A single tryptophan, the only one in the sequence, sits on a strand of the sulfur carrier protein ThiS from Tindallia. The site around it takes in neighbouring strands, helices and loops, along with a tail that ends in glycines. The binder is an antibody Fv of 234 residues. Every structure and every change in binding described here comes from a computational model of the interface, and none has been measured.

Target sequence: MITIRVNNKEMTVETDCTVDKLLEKLDYSPRSSVWINGRQLLLKEYTETILQDRDQVKLLRILGGG

Starting design: VH: EVKLVESGGGLVQPGGSLRLACATSGFTFEEYLMSWVRQPPGKALEWLGFIWNEANEATTEYSASVKGRFTISRDNSQSSLYLQMNTLRAEDSATYYCARVDFDLDGTLDYWGQGTLVTVSA VL: DIVMTQSPSSLAVSAGEKVTMNCKSSQSLLDSFDGNNLLAWYQQKPGQSPKLLIYWASTRDSGVPDRFTGSGSGTDFALTISSVQAEDLAVYYCKQYYNLDTFGGGTKLEIK

In silico complex, binder last:
Amino acid sequence: MITIRVNNKEMTVETDCTVDKLLEKLDYSPRSSVWINGRQLLLKEYTETILQDRDQVKLLRILGGG
Amino acid sequence: EVKLVESGGGLVQPGGSLRLACATSGFTFEEYLMSWVRQPPGKALEWLGFIWNEANEATTEYSASVKGRFTISRDNSQSSLYLQMNTLRAEDSATYYCARVDFDLDGTLDYWGQGTLVTVSA
Amino acid sequence: DIVMTQSPSSLAVSAGEKVTMNCKSSQSLLDSFDGNNLLAWYQQKPGQSPKLLIYWASTRDSGVPDRFTGSGSGTDFALTISSVQAEDLAVYYCKQYYNLDTFGGGTKLEIK
């Protein structure tokens, strides 16, 4: 388990958790906008990007409609 | 300073088309989502749609009232946002605003242009 | 679509008085993960573009005077102006940004 910060809330996720799995866990659209440590990820990177301990993650829900 | 300036409004007949532009400066345009909002004279604000940035493949979302008739596009090399309006109706008469989406505030519209007036009349 | 209902549609008060205007949404705007209500308030003075006042239901945008207070959670929200100034003459809009954007119908504030 690692500790990350998502939208200013701490949470724990399993090691090797990818960004697409984080979105699924939080019931966010798979096309939600994601920033990690101030850098926006490309949609194609979500399945291969593994969250790291103490990552600062920003998710934007307002574009979750599909 | 952040600046947004709409242009391209005017008088158009029902069934006609019009293209609005929003010239931006003072921020890294290609990193931001952008929005169009309209306001008929004396009436409430109405959100029209979003366009995503390049990281999200510049996808668009529209309100039901304009979906299929209006198209939002962007030209990052010119820091400009566009609204193509087709099959215009009298109820499309409004002041049209462009606005920037601020991710630090969970996607509120933090800067707005001055607006450009569109009048659809026979 | 999430429907936003504002009340009253208009009101008039004297300078220095306290006013409260209300905004109701057809669905909860609470993001249960981060605890934020995704509701904003905008001020539109006569002849001007809208200006962001409040985001997350209760957080003032930079430069917004302390007399403006946003409150509420879930579906019921309010904007309070504790001591109205002449310059507060405007239409005030709430907007949900939980799922896309929807504005309320507005509340027009007049100063007697």

Numbering runs sequentially along each chain rather than by an antibody scheme. Each design is made from the current lead and compared with it, and the starting design is the first lead.

The first design makes light-chain L100→I in CDR-L3, where the leucine only grazes target I62. The substitution is predicted to weaken binding, and the model no longer places the antibody with confidence. Isoleucine branches closer to the backbone and may suit this loop less well, but so faint a contact explains little.

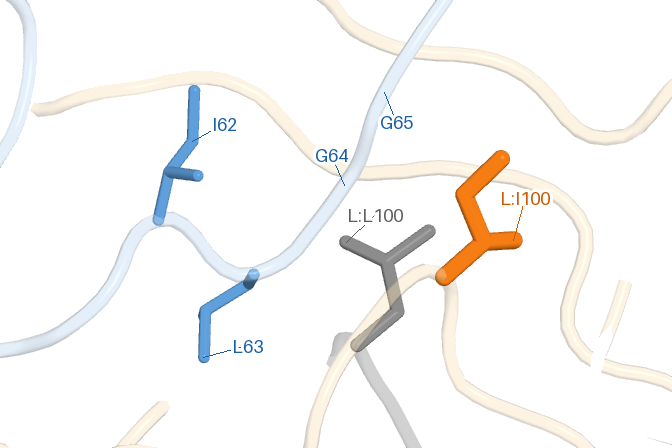
Light-chain L100→I near target I62, L63, G64 and G65, with the old side chain in gray, the new one in orange and target residues in blue. Throughout, dashed lines are the polar contacts of just the one model drawn; the discussion ignores those that don't recur across predictions.

Heavy-chain F103→M replaces a CDR-H3 ring that lies against target W35 and L60. The model says the interface is about as strong as before, so the lead stands. Methionine reaches both residues, while heavy-chain N56 picks up target L43 and heavy-chain F50 loses target L63. This hydrophobic patch apparently does not need an aromatic partner.

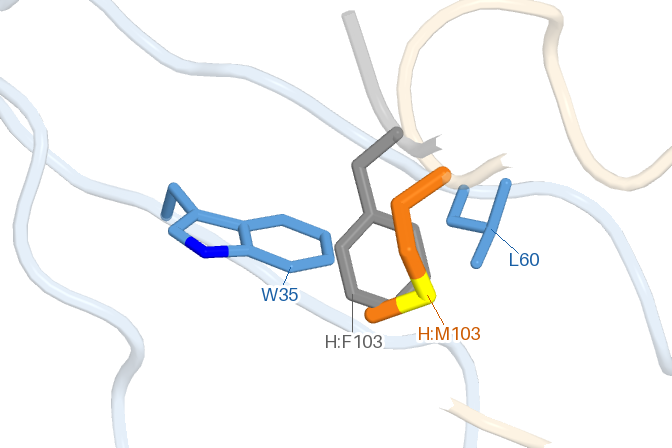
Heavy-chain F103→M beside target W35 and L60.

Heavy-chain W52→L changes a CDR-H2 tryptophan resting on target L63. Placed in the current lead, it seems inconsequential for predicted binding and is not kept. Leucine still meets L63, and heavy-chain L33 gains target W35. However, heavy-chain A55 loses its backbone hydrogen bond with target L43, and heavy-chain N56 loses its bonds to target Q40 and the R31 backbone. The gains and losses may cancel.

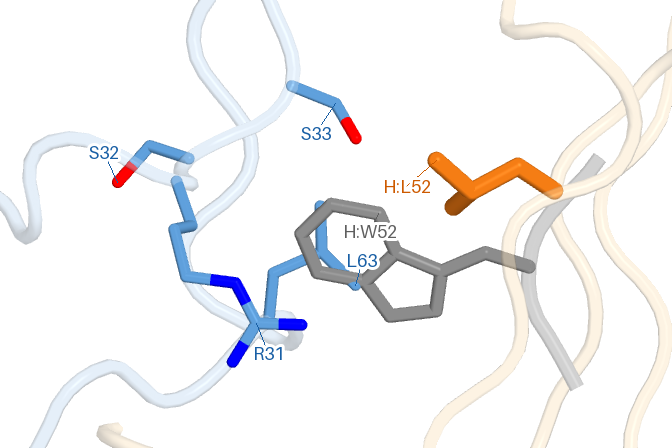
Heavy-chain W52→L with target R31, S32, S33 and L63.

Light-chain N99→Y alters a CDR-L3 residue that brushes G65 in the target's tail. The computed outcome, against the current lead, is a loss. No reliable binding arrangement emerges. A large ring may be hard to fit beside the tail, though the contacts do not establish this.

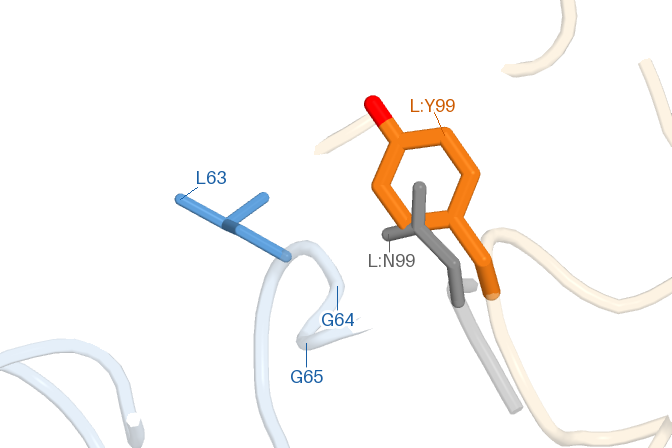
Light-chain N99→Y near target L63, G64 and G65.

Light-chain L38→V shortens a CDR-L1 side chain that presses against target R61. This design is predicted to bind more weakly than the current lead, and its position on the target is uncertain. Arginine has a long nonpolar stem, and valine may be too short to support it as leucine does.

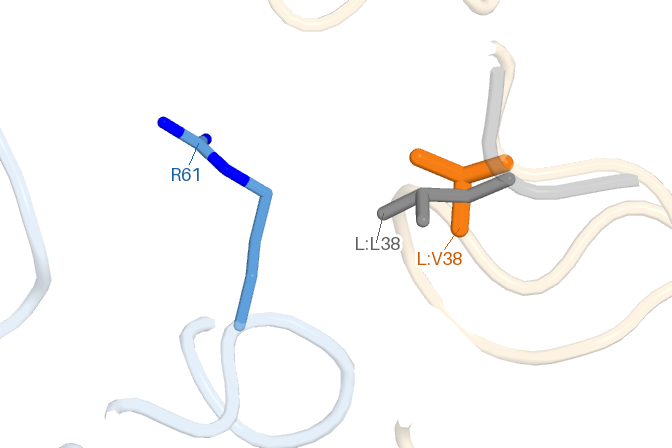
Light-chain L38→V, laid onto the earlier design's pose, beside target R61.

The next design combines heavy-chain G107→A with light-chain F33→Y and Y98→R. The glycine, in CDR-H3, skims target L60 and I62. The phenylalanine, in CDR-L1, sits on target V6, K9 and L26, and the tyrosine, in CDR-L3, leans on target R61. In the model, the mutant looks like a step backward, with no dependable pose. A new positive charge near R61 or a hydroxyl in a largely nonpolar patch could be costly, but the three effects cannot be separated.

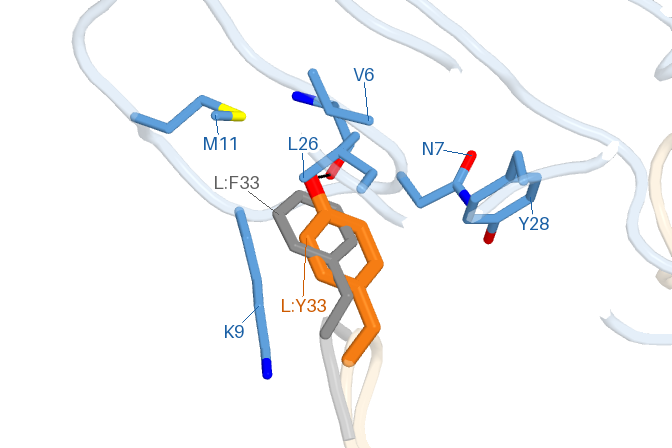
Light-chain F33→Y among target V6, N7, K9, M11, L26 and Y28.

Heavy-chain F50→L removes a CDR-H2 ring that covers target I62 and L63. The substitution weakens predicted binding, and the complex is no longer confidently modelled. The broad face of phenylalanine probably covers this greasy part of the tail better than leucine can.

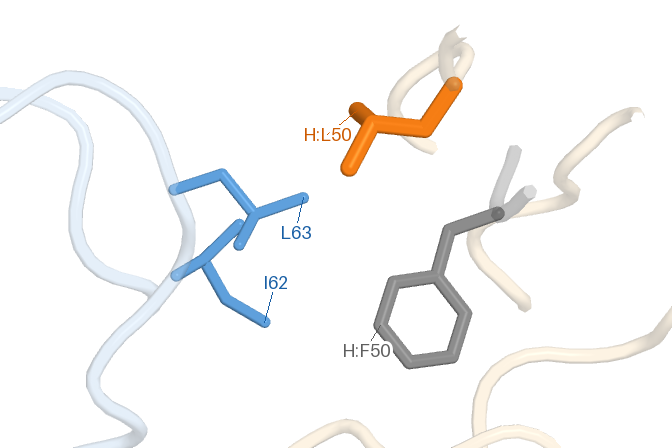
Heavy-chain F50→L beside target I62 and L63.

Heavy-chain A55→W and F103→L come together with light-chain F33→Y. The alanine, in CDR-H2, touches target Q40 and pairs its backbone with target L43. The heavy-chain phenylalanine lies on target W35 and L60, and the light-chain one on target V6, K9 and L26. The model says the set weakens the interface, and it finds no convincing placement. Tryptophan could crowd the close backbone pairing, although no one substitution can be blamed.

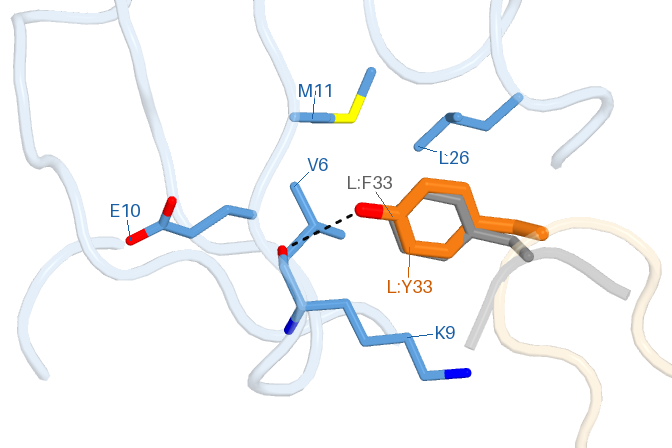
Light-chain F33→Y with target V6, K9, E10, M11 and L26.

Light-chain D34→Y replaces a CDR-L1 aspartate in marginal contact with target N7 and K9. It seems to make little difference to predicted binding, and the lead is unchanged. Tyrosine settles against N7, heavy-chain L33 and A55 gain target L60 and L42 respectively, and heavy-chain F50 lets go of target L63. The position appears to have room for a ring without profiting from one.

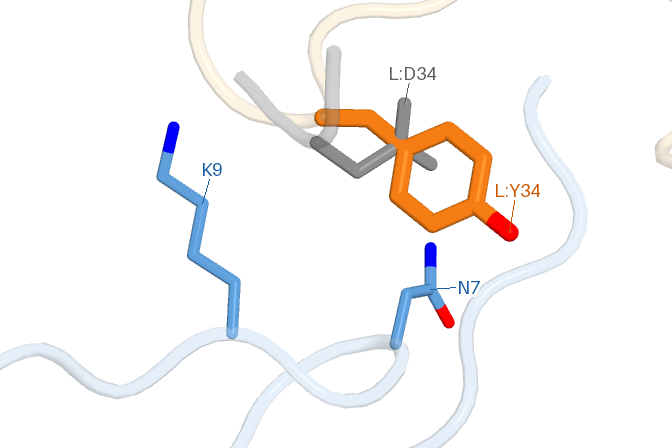
Light-chain D34→Y near target N7 and K9.

Another design joins heavy-chain W52→V and N53→Q to light-chain N99→S. The original residues respectively rest on target L63, hydrogen-bond to target Q40 and graze target G65. Relative to the current lead, the predicted result is a loss, and the pose becomes doubtful. Valine may leave a gap and glutamine may overshoot Q40, but neither is tested alone.

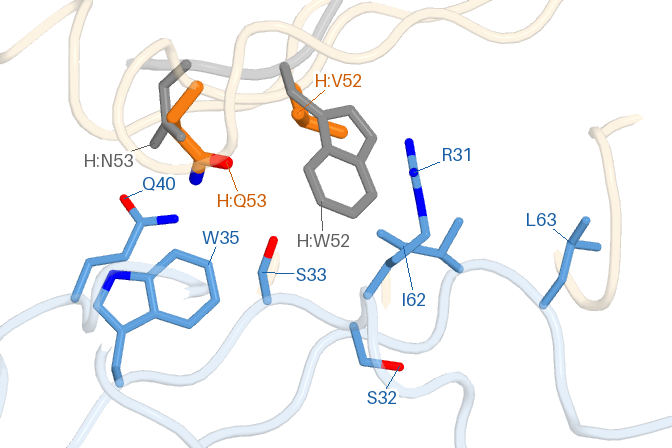
Heavy-chain N53→Q and W52→V with target S33, W35, Q40, I62 and L63.

Light-chain Y97→I changes a CDR-L3 tyrosine that scarcely reaches target I62. The design is expected to bind more weakly than the current lead, and the model cannot settle how it sits. The lost contact is too slight to explain this, so the ring may instead help shape the antibody's own loops.

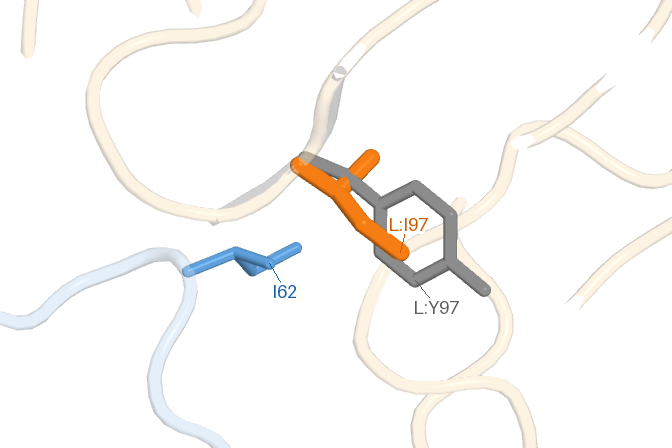
Light-chain Y97→I, laid onto the earlier design's pose, near target I62.

Heavy-chain F103→V returns to the ring on target W35 and L60. This mutant looks like an improvement in predicted binding and becomes the current lead. Valine keeps both contacts, and its backbone forms a hydrogen bond to target K58. Heavy-chain N56 gains target L43 but gives up its bond to target Q40. A compact side chain may let CDR-H3 approach the strand more closely than phenylalanine or methionine allows.

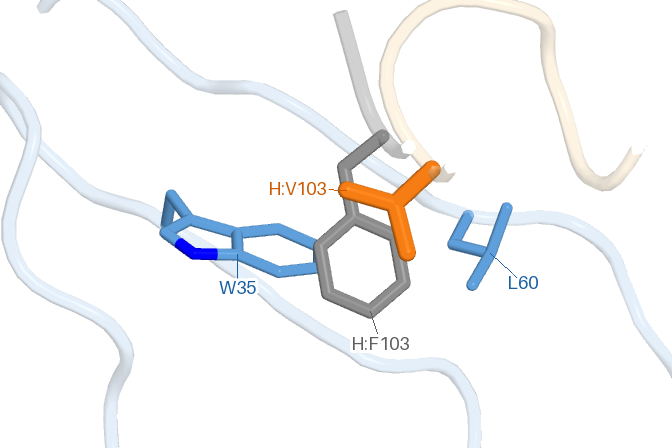
Heavy-chain F103→V against target W35 and L60.

Heavy-chain L33→Y and N56→Q are paired with light-chain D31→E. The leucine, in CDR-H1, lightly touches target L60 and I62. The asparagine hydrogen-bonds to target S33 and the R31 backbone and touches L43. The aspartate, in CDR-L1, hydrogen-bonds to target Y28. Together the substitutions strengthen predicted binding, and all three pass into the new lead.

Tyrosine now hydrogen-bonds to target S33 and Q40, glutamine keeps L43 and bonds to target Y46, and glutamate lies along target R61 in a salt bridge. Light-chain F33 trades target M11 for Y28, light-chain D34 bonds to target N7, and light-chain Y98 leaves R61. Longer side chains with polar tips plausibly reach their partners more easily, though this design cannot apportion the credit.

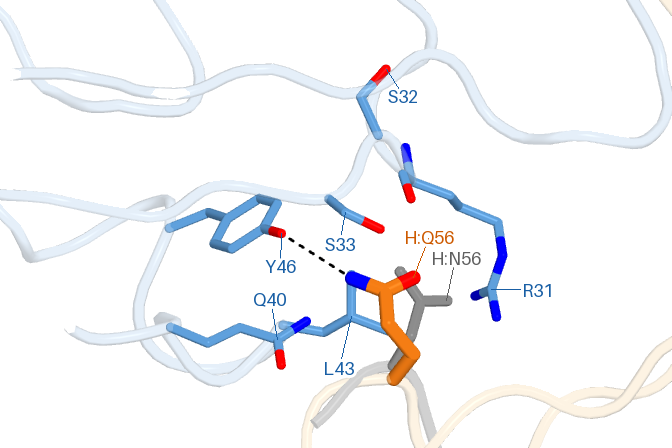
Heavy-chain N56→Q with target R31, S33, Q40, L43 and Y46.

Heavy-chain Q56→N restores asparagine in place of the glutamine that contacts target L43 and Y46. The model says this weakens the interface, so glutamine stays. Asparagine keeps L43 and bonds to the target R31 backbone but misses Y46. Elsewhere, heavy-chain Y33 gains target L60 and light-chain F33 loses target Y28. This reversal isolates the contribution of glutamine, whose extra methylene probably supplies the reach to Y46.

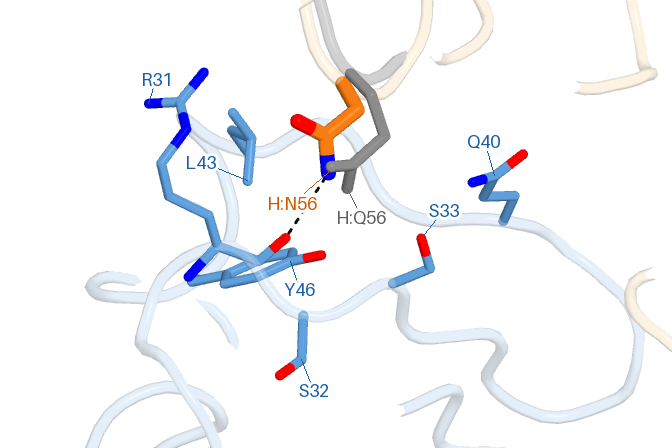
Heavy-chain Q56→N with target R31, S33, Q40, L43 and Y46.

Heavy-chain Y33→L, A55→G and Q56→D are made together. The tyrosine bonds to target S33 and Q40, the alanine touches target Q40 and L42 and pairs with the L43 backbone, and the glutamine contacts target L43 and Y46. The combination seems strongly unfavorable to predicted binding, and no trustworthy pose remains. Losing a hydroxyl, loosening the backbone and shortening a polar side chain probably undermine the same region, in unknown shares.

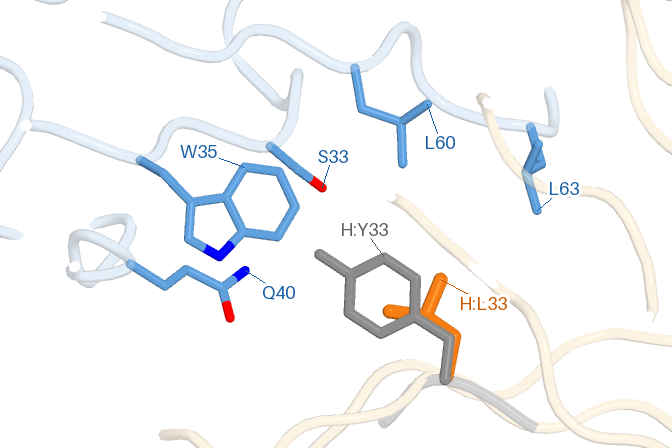
Heavy-chain Y33→L, laid onto the earlier design's pose, with target S33, W35, Q40, L60 and L63.

Heavy-chain W52→L is tried again, now in a lead where the tryptophan rests on target I62. The computed outcome is a gain, and this design takes over as the current lead. Leucine keeps I62, heavy-chain Y33 also reaches it, and heavy-chain Q56 adds a bond to the target R31 backbone. The smaller residue may leave room for these enlarged neighbours, which would explain why the same substitution is neutral in the starting design.

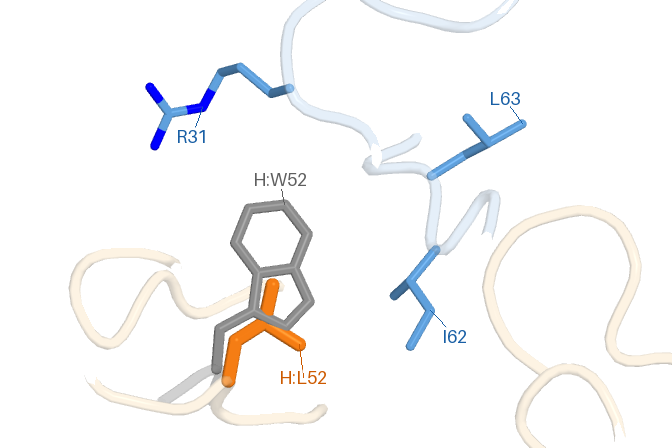
Heavy-chain W52→L with target R31, I62 and L63.

Heavy-chain D102→S changes a CDR-H3 aspartate that has no lasting contact with the target. The design is predicted to bind about as strongly as the current lead and is not adopted. Serine makes no stable contact either, so the charge here appears to matter little.

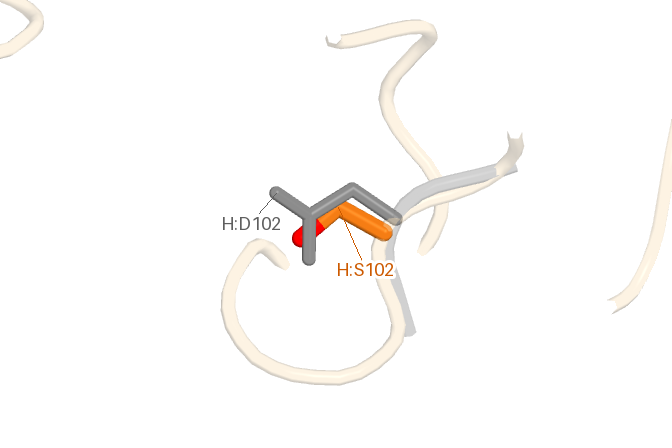
Heavy-chain D102→S, with no target residue close enough to draw.

Heavy-chain Y33→R, A55→Y and V103→I make up the next design. The tyrosine bonds to target S33 and Q40 and touches I62, the alanine meets target Q40, L42 and the L43 backbone, and the valine sits on target W35 and L60. In the model, this mutant looks like a large step backward.

The antibody shifts on the target. Arginine only skims target L60, R61, G64 and G65, the new tyrosine keeps Q40 and L42 without the backbone bond, and isoleucine just brushes target K58 and L60. New hydrogen bonds from light-chain D34 to target Y28 and from light-chain L100 to the target L63 backbone do not compensate. Added bulk and charge may displace the heavy chain, but no single cause is isolated.

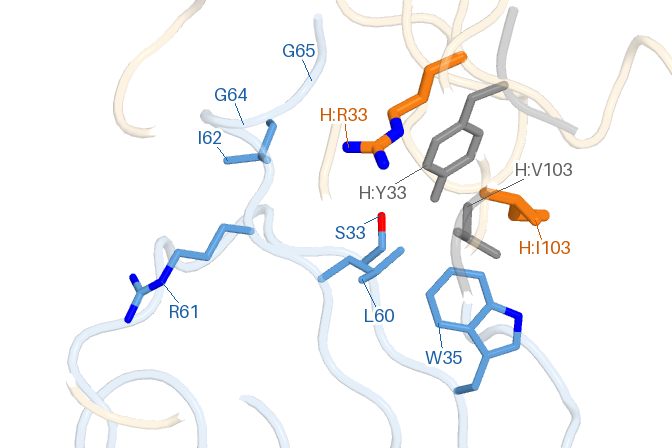
Heavy-chain Y33→R and V103→I with target S33, W35, L60, R61 and I62.

The best design overall carries heavy-chain L33→Y, W52→L, N56→Q and F103→V with light-chain D31→E. Its interface is confidently modelled, and its predicted binding is far better than that of the starting design.

Final design: VH: EVKLVESGGGLVQPGGSLRLACATSGFTFEEYYMSWVRQPPGKALEWLGFILNEAQEATTEYSASVKGRFTISRDNSQSSLYLQMNTLRAEDSATYYCARVDVDLDGTLDYWGQGTLVTVSA VL: DIVMTQSPSSLAVSAGEKVTMNCKSSQSLLESFDGNNLLAWYQQKPGQSPKLLIYWASTRDSGVPDRFTGSGSGTDFALTISSVQAEDLAVYYCKQYYNLDTFGGGTKLEIK

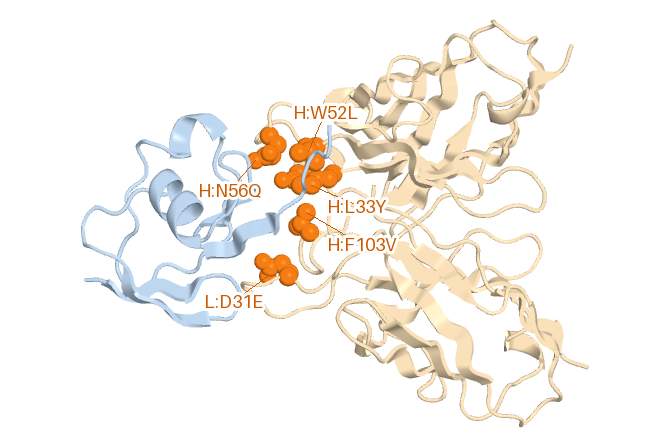
The whole final complex, with the target in pale blue, the binder in pale orange and side chains that differ from the start as orange spheres.

The predictions favor hydrophobic side chains of the right size over the target's strands and tail. Target W35 and L60 are best served by a compact valine at heavy-chain 103. Target I62 suits phenylalanine at heavy-chain 50, with leucine at 52 once the neighbouring tyrosine and glutamine are present.

Around target R31, S33, Q40 and Y46, the predictions favor hydrogen-bonding groups with enough reach. Glutamine at heavy-chain 56 has the most direct support, while tyrosine at 33 and asparagine at 53 both bond to Q40. A small alanine at heavy-chain 55 accompanies the backbone pairing with target L43, and heavy-chain E57 and T59 meet R31 with a salt bridge and a hydrogen bond. On the light chain, the preferred design sets glutamate 31 against target R61, aspartate 34 against N7, and phenylalanine 33 across V6, K9, M11, L26 and Y28.

The predictions argue against shortening heavy-chain F50, heavy-chain Q56 or light-chain L38. They also disfavor the substitutions tried at light-chain Y97, N99 and L100, even though these residues hardly touch the target. Replacing heavy-chain Y33, heavy-chain A55 or light-chain F33 with the alternatives seen here calls for caution, although that evidence comes only from combined substitutions.